The target is a type II toxin-antitoxin system RelE/ParE family toxin from Polaribacter.

Target sequence: MEVVWTEESKKSLNEIYKTIFEKSPQNALMVFNELILLGDSLKNTTLEYSKDLIINDEAVRVVSKWSYKVIYKKTVNTIFILDLFDSRQDLDKLFVFKKRS

Starting binder, a nanobody (VHH) numbered sequentially along its chain: DVQLVESGGGVVQPGGSLRLSCVASGYSSGITMMGWYRQAPGKEREKVAHIIRFNFKYYADSAKGRFTISRDESKNTVYLQMNSLRPEDTAAYYCRARDGTTGKSYWGQGTLVTVSS

The predicted pose of the binder on its target:
Amino acid sequence: MEVVWTEESKKSLNEIYKTIFEKSPQNALMVFNELILLGDSLKNTTLEYSKDLIINDEAVRVVSKWSYKVIYKKTVNTIFILDLFDSRQDLDKLFVFKKRS
Amino acid sequence: DVQLVESGGGVVQPGGSLRLSCVASGYSSGITMMGWYRQAPGKEREKVAHIIRFNFKYYADSAKGRFTISRDESKNTVYLQMNSLRPEDTAAYYCRARDGTTGKSYWGQGTLVTVSS
Repeated sequence: MEVVWTEESKKSLNEIYKTIFEKSPQNALMVFNELILLGDSLKNTTLEYSKDLIINDEAVRVVSKWSYKVIYKKTVNTIFILDLFDSRQDLDKLFVFKKRS
Repeated sequence: DVQLVESGGGVVQPGGSLRLSCVASGYSSGITMMGWYRQAPGKEREKVAHIIRFNFKYYADSAKGRFTISRDESKNTVYLQMNSLRPEDTAAYYCRARDGTTGKSYWGQGTLVTVSS
């Protein structure tokens, strides 16, 4: 099982880092690292055991830490991290992913 | 027990170039940021550049356009390519690594850069 961060997810993660860095460089690195750990951990969740639902439905899923949302899709062998955003500031991204699924 | 060893410092004329290297040993997967800082005599240590995961790079205003940070993950090495050097770039340059899990920082002993005619 492999985790792949899309170019959009990397860009969004970088923007989260930059936004926090202006106020606190220490918190920016901590949040950056925790969001990466959350995304990478998806390969080891019980969601691996629901792969039939993912394969059949191409369902976009969301996991959260603090106010941040991590948008992902699980296939047979791969977890794709599709995007990240701060739910307090960018609700339009959540609607886009819901419409796709 | 992370150790950082800088190299590549020296004496160069204005307009010249130097490439600094920092090799990390005892490196753990927890290190998520590496960077370069400098301290001129009588001044506070200041950030020059840093690099985080996914190769995102950040520069102080004084370094933008002249310096380039890069990393070779296979060698646990971070570089600072310094071009168009000026006398005000004269300083001791320090490598820093930061563990993203514990927040602990590790510092090298420094390498001296002198820009003078």

All structures and changes in binding described here are computed predictions, not measurements.

The first step mutates Y to M at position 58, in CDR2 of the starting binder, which serves as the reference. Y58 donates or accepts a hydrogen bond at the target's N14 and lies against Y17 and K18. Predicted binding goes down sharply. The variant cannot be placed reliably on the target and is dropped. Methionine has neither the ring nor the hydroxyl of tyrosine, and either loss could contribute.

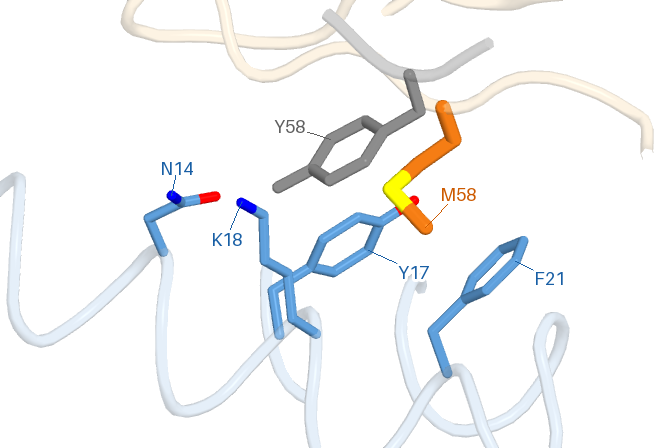
Y to M at position 58, with the old side chain in gray, the new one in orange and target residues N14, Y17, K18 and F21 in blue. The close-ups each come from a single predicted structure, whose polar contacts are dashed; the description keeps to bonds found in a majority of the models.

Step 2 mutates F to M at position 56, a CDR2 residue that rests on the target's K10 and N14. The binder with this mutation is a far weaker predicted hit than the reference. No dependable complex emerges. Methionine is still hydrophobic, which suggests that the flat, rigid shape of phenylalanine matters here.

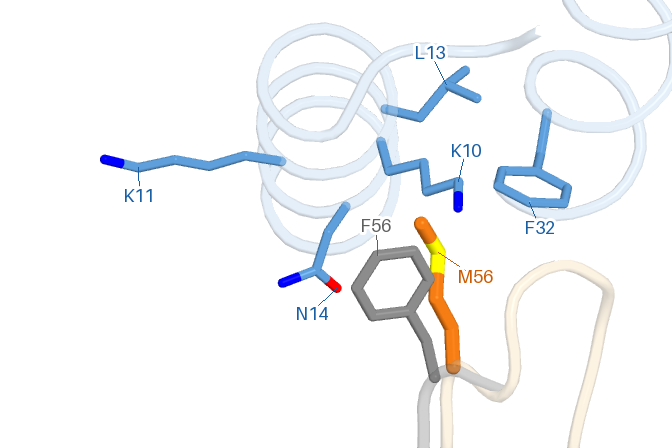
F to M at position 56, with target residues K10, K11, L13, N14 and F32.

Step 3 mutates F to I at position 56, exchanging the same ring over the target's K10 and N14 for a branched side chain. This leaves the modelled hold on the target far looser than that of the reference. The binding geometry is uncertain, but isoleucine is shorter and may not cover the surface that the ring does.

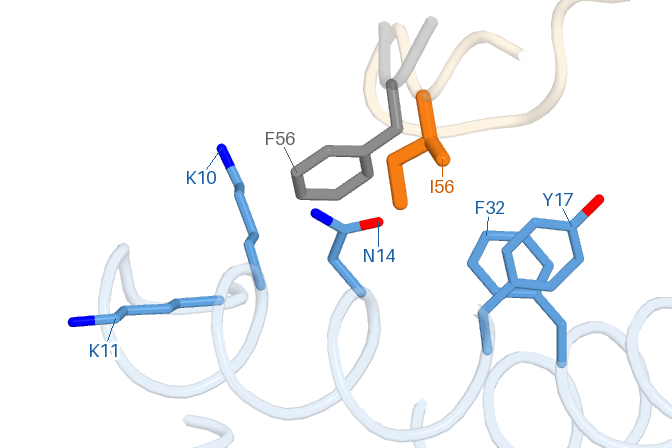
F to I at position 56, with target residues K10, K11, N14, Y17 and F32.

Step 4 mutates G to T at position 100 in CDR3, where the glycine backbone forms a hydrogen bond with the target's N33. With this mutation, predicted affinity is roughly preserved. T100 touches the target's L29 and N33 and hydrogen-bonds to the latter, while the binder's F56 gains contact with target F32. However, the binder's R53 loses its salt bridge to D40, and its R98 no longer meets Q26. These gains and losses may cancel, and the reference keeps glycine.

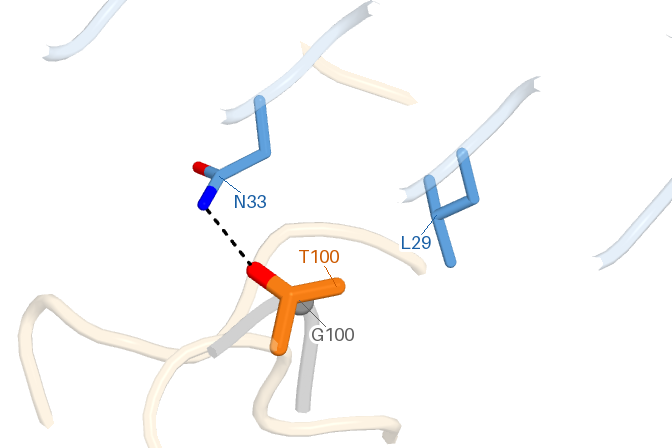
G to T at position 100, with target residues L29 and N33.

Step 5 mutates F to N at position 56, putting a small amide where the ring meets the target's K10 and N14. Against the reference, the variant ranks far lower for predicted binding. It has no trustworthy bound arrangement. A polar group apparently replaces the aromatic surface no better than the aliphatic ones do, and F56 stays.

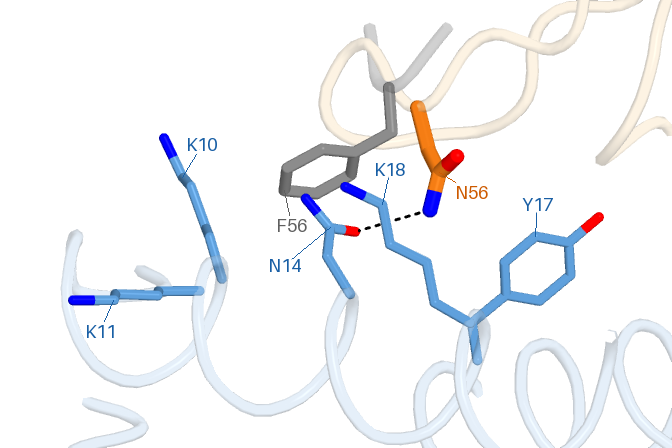
F to N at position 56, with target residues K10, K11, N14, Y17 and K18.

Step 6 mutates R to K at position 53 in CDR2. R53 lies along the target's F32 and I36 and forms a salt bridge with D40. After the mutation, the binder shows a predicted gain in affinity over the reference. K53 makes the same contacts, salt bridge included, so they do not explain the gain, although the slimmer lysine may fit the space more easily. This variant becomes the reference.

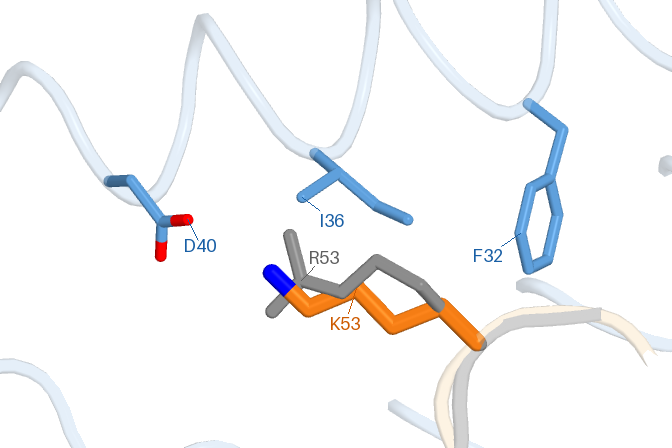
R to K at position 53, with target residues F32, I36 and D40.

Step 7 mutates H to T at position 50 in CDR2, where histidine hydrogen-bonds to the target's Y17 and leans on F21. Computed binding goes down steeply. The model gives no reliable placement, and H50 is retained. Threonine can also form hydrogen bonds, but it is probably too short to engage these aromatic target residues as the imidazole does.

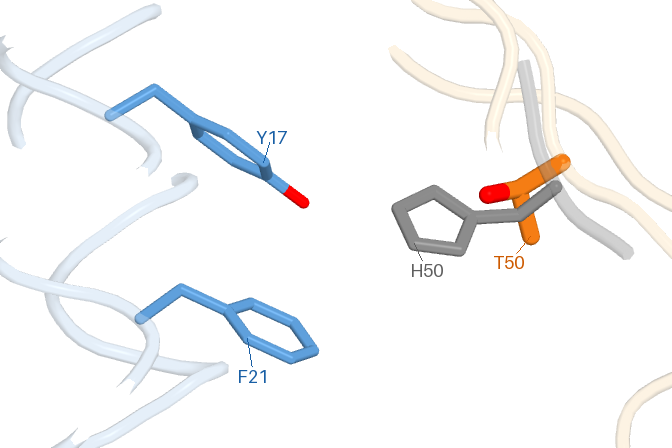
H to T at position 50, with target residues Y17 and F21.

Step 8 mutates F to V at position 54, whose CDR2 ring sits among the target's W5, K10, L13 and I36. The binder with valine is predicted to be a much weaker hit than the reference. Its position on the target is unresolved, and the mutation is discarded. A small branched side chain probably leaves much of this largely hydrophobic patch uncovered.

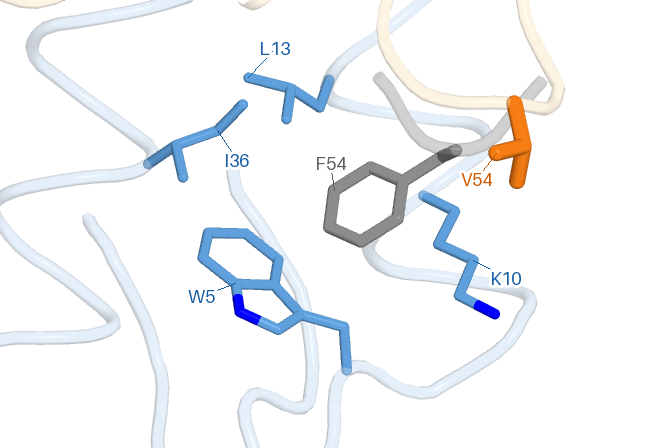
F to V at position 54, with the variant superimposed on the earlier design's pose and target residues W5, K10, L13 and I36 drawn.

Step 9 combines T to I at position 32 in CDR1 with I to L at position 52 in CDR2. The binder's T32 touches the target's N33, and its I52 touches the target's Y17 and F32. The pair leaves the predicted hold tighter than that of the reference. I32 keeps the N33 contact and also reaches target L29, L52 keeps the partners of isoleucine, and the binder's Y58 loses contact with K18. Added nonpolar contact or a better leucine fit could account for the gain, but neither mutation is tested alone. Both are carried into the new reference.

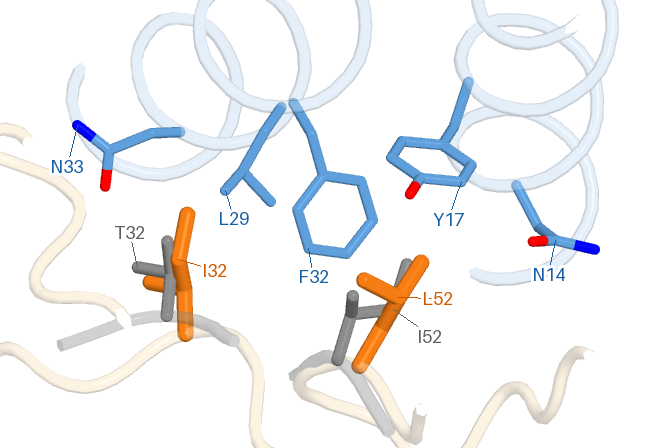
T to I at position 32 and I to L at position 52, with target residues N14, Y17, L29, F32 and N33.

Step 10 mutates G to R at position 103, a CDR3 site with no consistent target contact. Where arginine is introduced, predicted affinity climbs. R103 forms a salt bridge with the target's E34, and the binder's R98 gains a hydrogen bond to N33. The binder's I32 also shifts from target L29 to target F32. The likely benefit is that a long, positive side chain reaches an acidic group that glycine cannot. The variant becomes the reference.

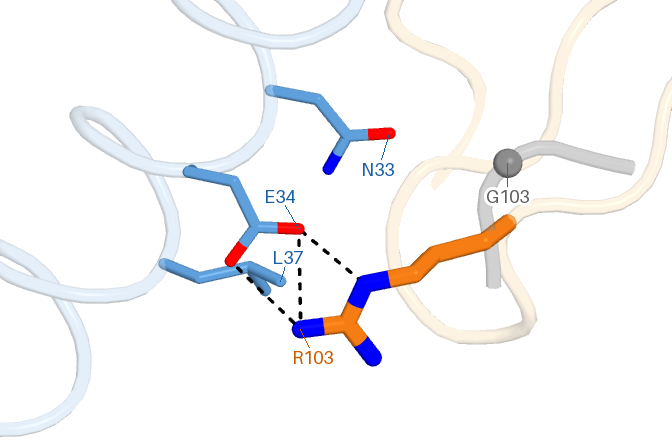
G to R at position 103, with the old binder superimposed on the new pose and target residues N33, E34 and L37 drawn.

Step 11 mutates I to V at position 32, trimming a side chain that touches the target's F32 and N33. Compared with the reference, the variant ranks about equally for predicted binding. V32 retains only N33, against which the binder's R98 now also rests. The extra methyl group of isoleucine seems to matter little in this setting, and the reference is unchanged.

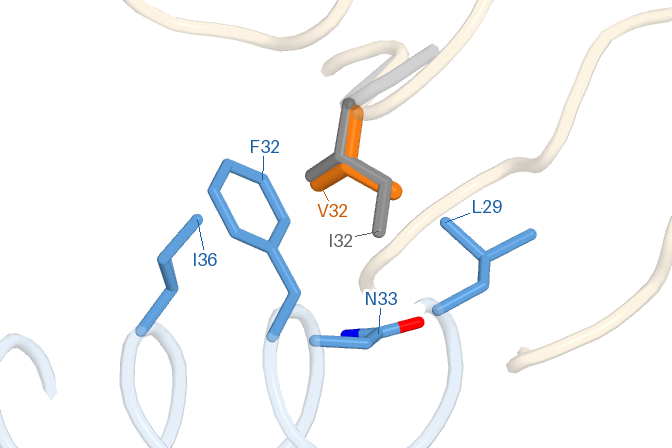
I to V at position 32, with target residues L29, F32, N33 and I36.

Step 12 pairs F to I at position 56 with Y to I at position 58. In the reference, F56 meets the target's K10 and N14, while Y58 hydrogen-bonds to N14 and lies against Y17. After these mutations, the binder shows a predicted loss in affinity. I56 touches only N14, and I58 touches Y17, K18 and F21 without the hydrogen bond. The binder's K47 and F54 pick up contacts with F21 and I36, respectively. The new contacts apparently do not make up for the aromatic residues, though this step cannot apportion the loss. Neither mutation is kept.

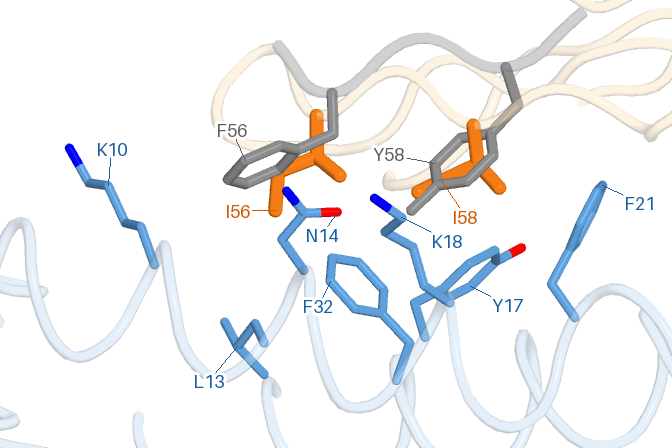
F to I at position 56 and Y to I at position 58, with target residues K10, L13, N14, Y17, K18, F21 and F32.

Step 13 mutates F to M at position 54, which in the current reference contacts the target's W5, K10 and L13. Predicted binding drops a long way. M54 keeps W5 and L13 but trades K10 for I36. The binder's K53 comes away from target F32 and I36, and its I32 moves from target F32 to L29. The ring may therefore both fill its own patch and help seat the neighbouring residues, which a flexible chain does less well. F54 stays.

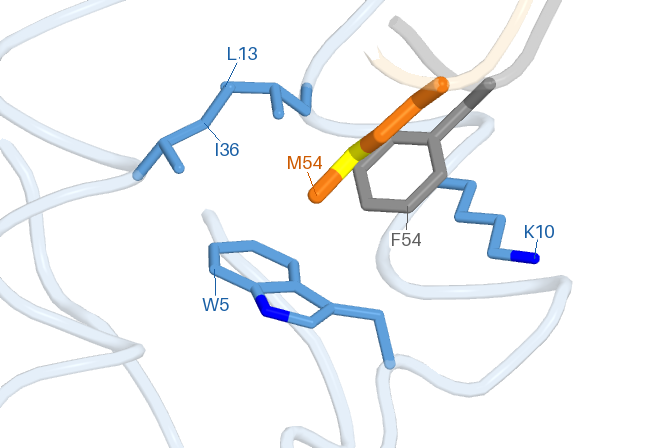
F to M at position 54, with target residues W5, K10, L13 and I36.

Step 14 makes the F to I mutation at position 56 alone in the current reference, where F56 still lies on the target's K10 and N14. This leaves the modelled hold looser, though by less than in step 3. I56 contacts target N14 and F32, while the binder's Y58 gives up its hydrogen bond to N14 and its contact with Y17 and meets F21 instead. The ring at position 56 thus seems to help position Y58 as well as cover K10, and it is retained.

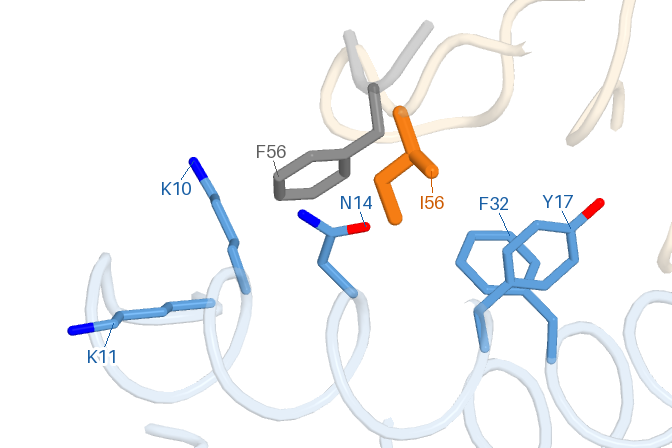
F to I at position 56, with target residues K10, K11, N14, Y17 and F32.

Step 15 mutates F to D at position 54, replacing the ring beside the target's W5, K10 and L13 with a carboxylate. With aspartate here, predicted affinity falls heavily. No credible complex is obtained, and the variant is set aside. Despite the nearby lysine, a short, charged side chain is probably costly to bury against tryptophan and leucine.

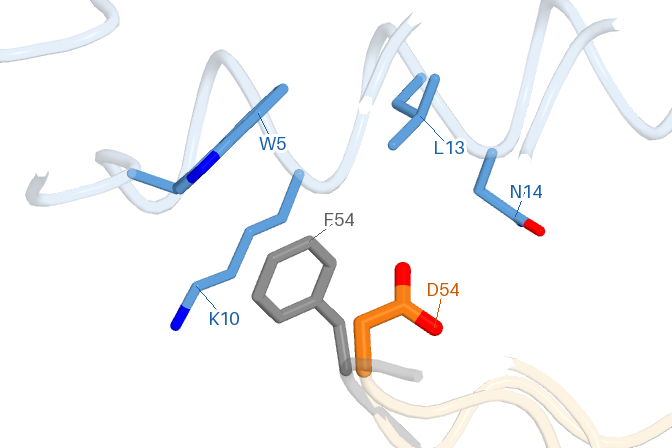
F to D at position 54, with the variant superimposed on the earlier design's pose and target residues W5, K10, L13 and N14 drawn.

Step 16 mutates G to S at position 100, whose backbone hydrogen-bonds to the target's N33. Benchmarked against the reference, the variant ranks about the same for computed binding. S100 keeps that bond and adds a contact with target L37. As with threonine, a small side chain appears to be tolerated without clear benefit, and glycine remains.

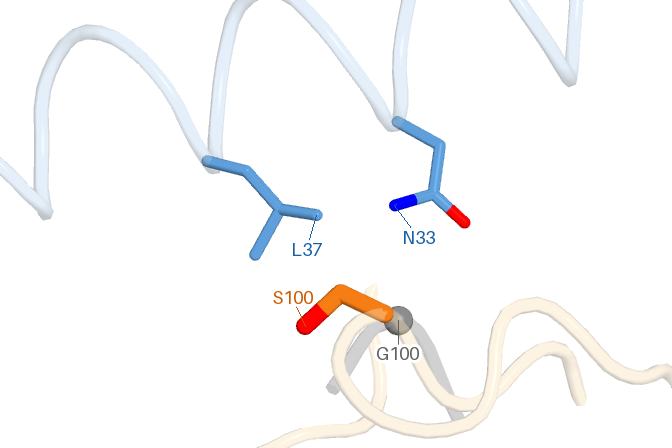
G to S at position 100, with target residues N33 and L37.

Step 17 mutates R to Y at position 103, where arginine pairs with the target's E34. After the mutation, the binder shows a loss in predicted affinity relative to the reference. Y103 touches target M30 and N33 and hydrogen-bonds to N33, but the salt bridge is gone, as is the bond from the binder's R98 to N33. Elsewhere, the binder's I32 moves from target F32 to L29, its F54 gains I36 and its F56 gains F32. The charge pair seems to be worth more than the added contacts, and R103 is kept.

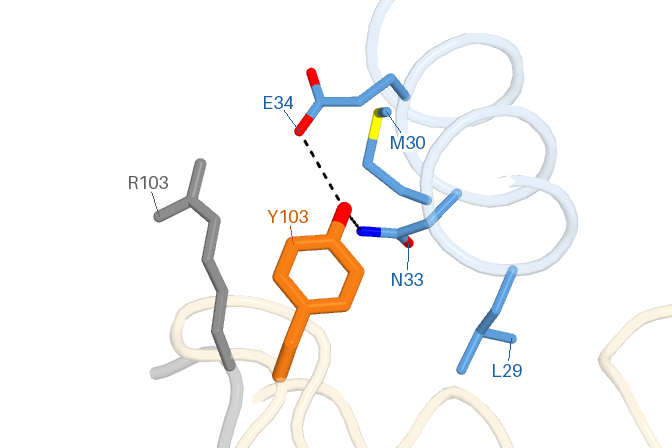
R to Y at position 103, with the old binder superimposed on the new pose and target residues L29, M30, N33 and E34 drawn.

Step 18 combines L to Y at position 52 with R to K at position 103. L52 sits against the target's Y17 and F32, and R103 forms the salt bridge to E34. Predicted binding goes down greatly. The variant has no well-defined binding mode and is not carried forward. Tyrosine may crowd the target's aromatic rings, or lysine may reach E34 less well despite keeping the charge, and the two effects cannot be separated.

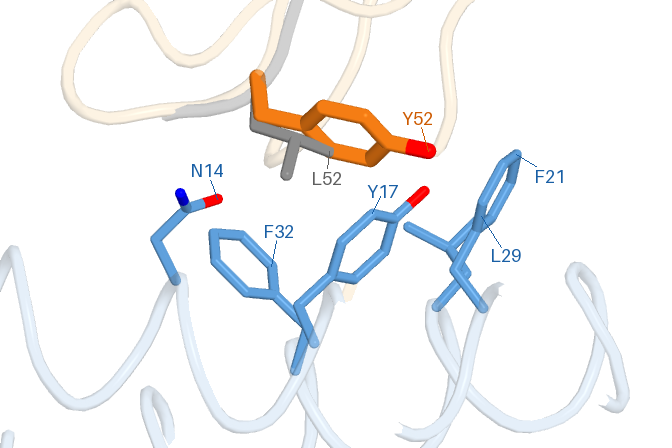
L to Y at position 52, with the variant superimposed on the earlier design's pose and target residues N14, Y17, F21, L29 and F32 drawn.

Step 19 combines F to P at position 54 with Y to S at position 58. F54 contacts the target's W5, K10 and L13, and Y58 engages N14 and Y17. The binder with both mutations is a far weaker predicted hit than the reference. It cannot be positioned with any certainty and is dropped. Removing both rings probably strips away much of the CDR2 binding surface, and proline may also distort the loop, but neither mutation is isolated.

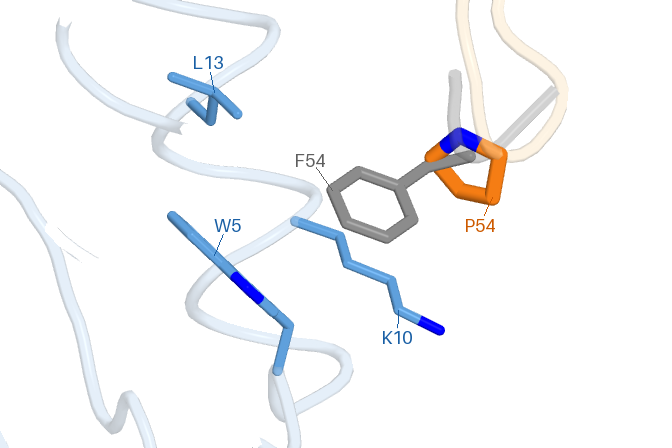
F to P at position 54, with the variant superimposed on the earlier design's pose and target residues W5, K10 and L13 drawn.

The best design overall is the reference set in step 10. It carries T to I at position 32, I to L at position 52, R to K at position 53 and G to R at position 103. It is predicted to bind far better than the starting binder, and its interface is modelled with confidence.

Final sequence: DVQLVESGGGVVQPGGSLRLSCVASGYSSGIIMMGWYRQAPGKEREKVAHILKFNFKYYADSAKGRFTISRDESKNTVYLQMNSLRPEDTAAYYCRARDGTTRKSYWGQGTLVTVSS

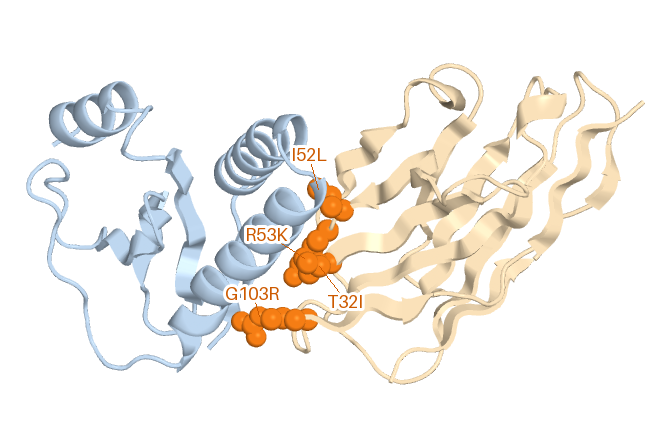
The whole final complex, with the target in pale blue, the binder in pale orange and the side chains that differ from the start as orange spheres.

The predictions favor a binder whose CDR2 lays rings across this mostly helical face of the target: F54 on W5, K10 and L13, F56 on K10 and N14, Y58 on N14 and Y17, and H50 on Y17 and F21. They prefer lysine to arginine at position 53, beside target F32 and I36, although its salt bridge to D40 is absent from the final model. They also favor leucine at position 52 together with isoleucine or valine at position 32. In CDR3, arginine at position 103 supplies a positive partner for target E34, while glycine, serine or threonine serves at position 100 next to target N33.

The predictions argue against aliphatic or small polar replacements for the CDR2 rings, even ones that remain hydrophobic, and against trading the salt bridge at position 103 for the neutral contacts of tyrosine. Tyrosine at position 52 combined with lysine at position 103 is also disfavored.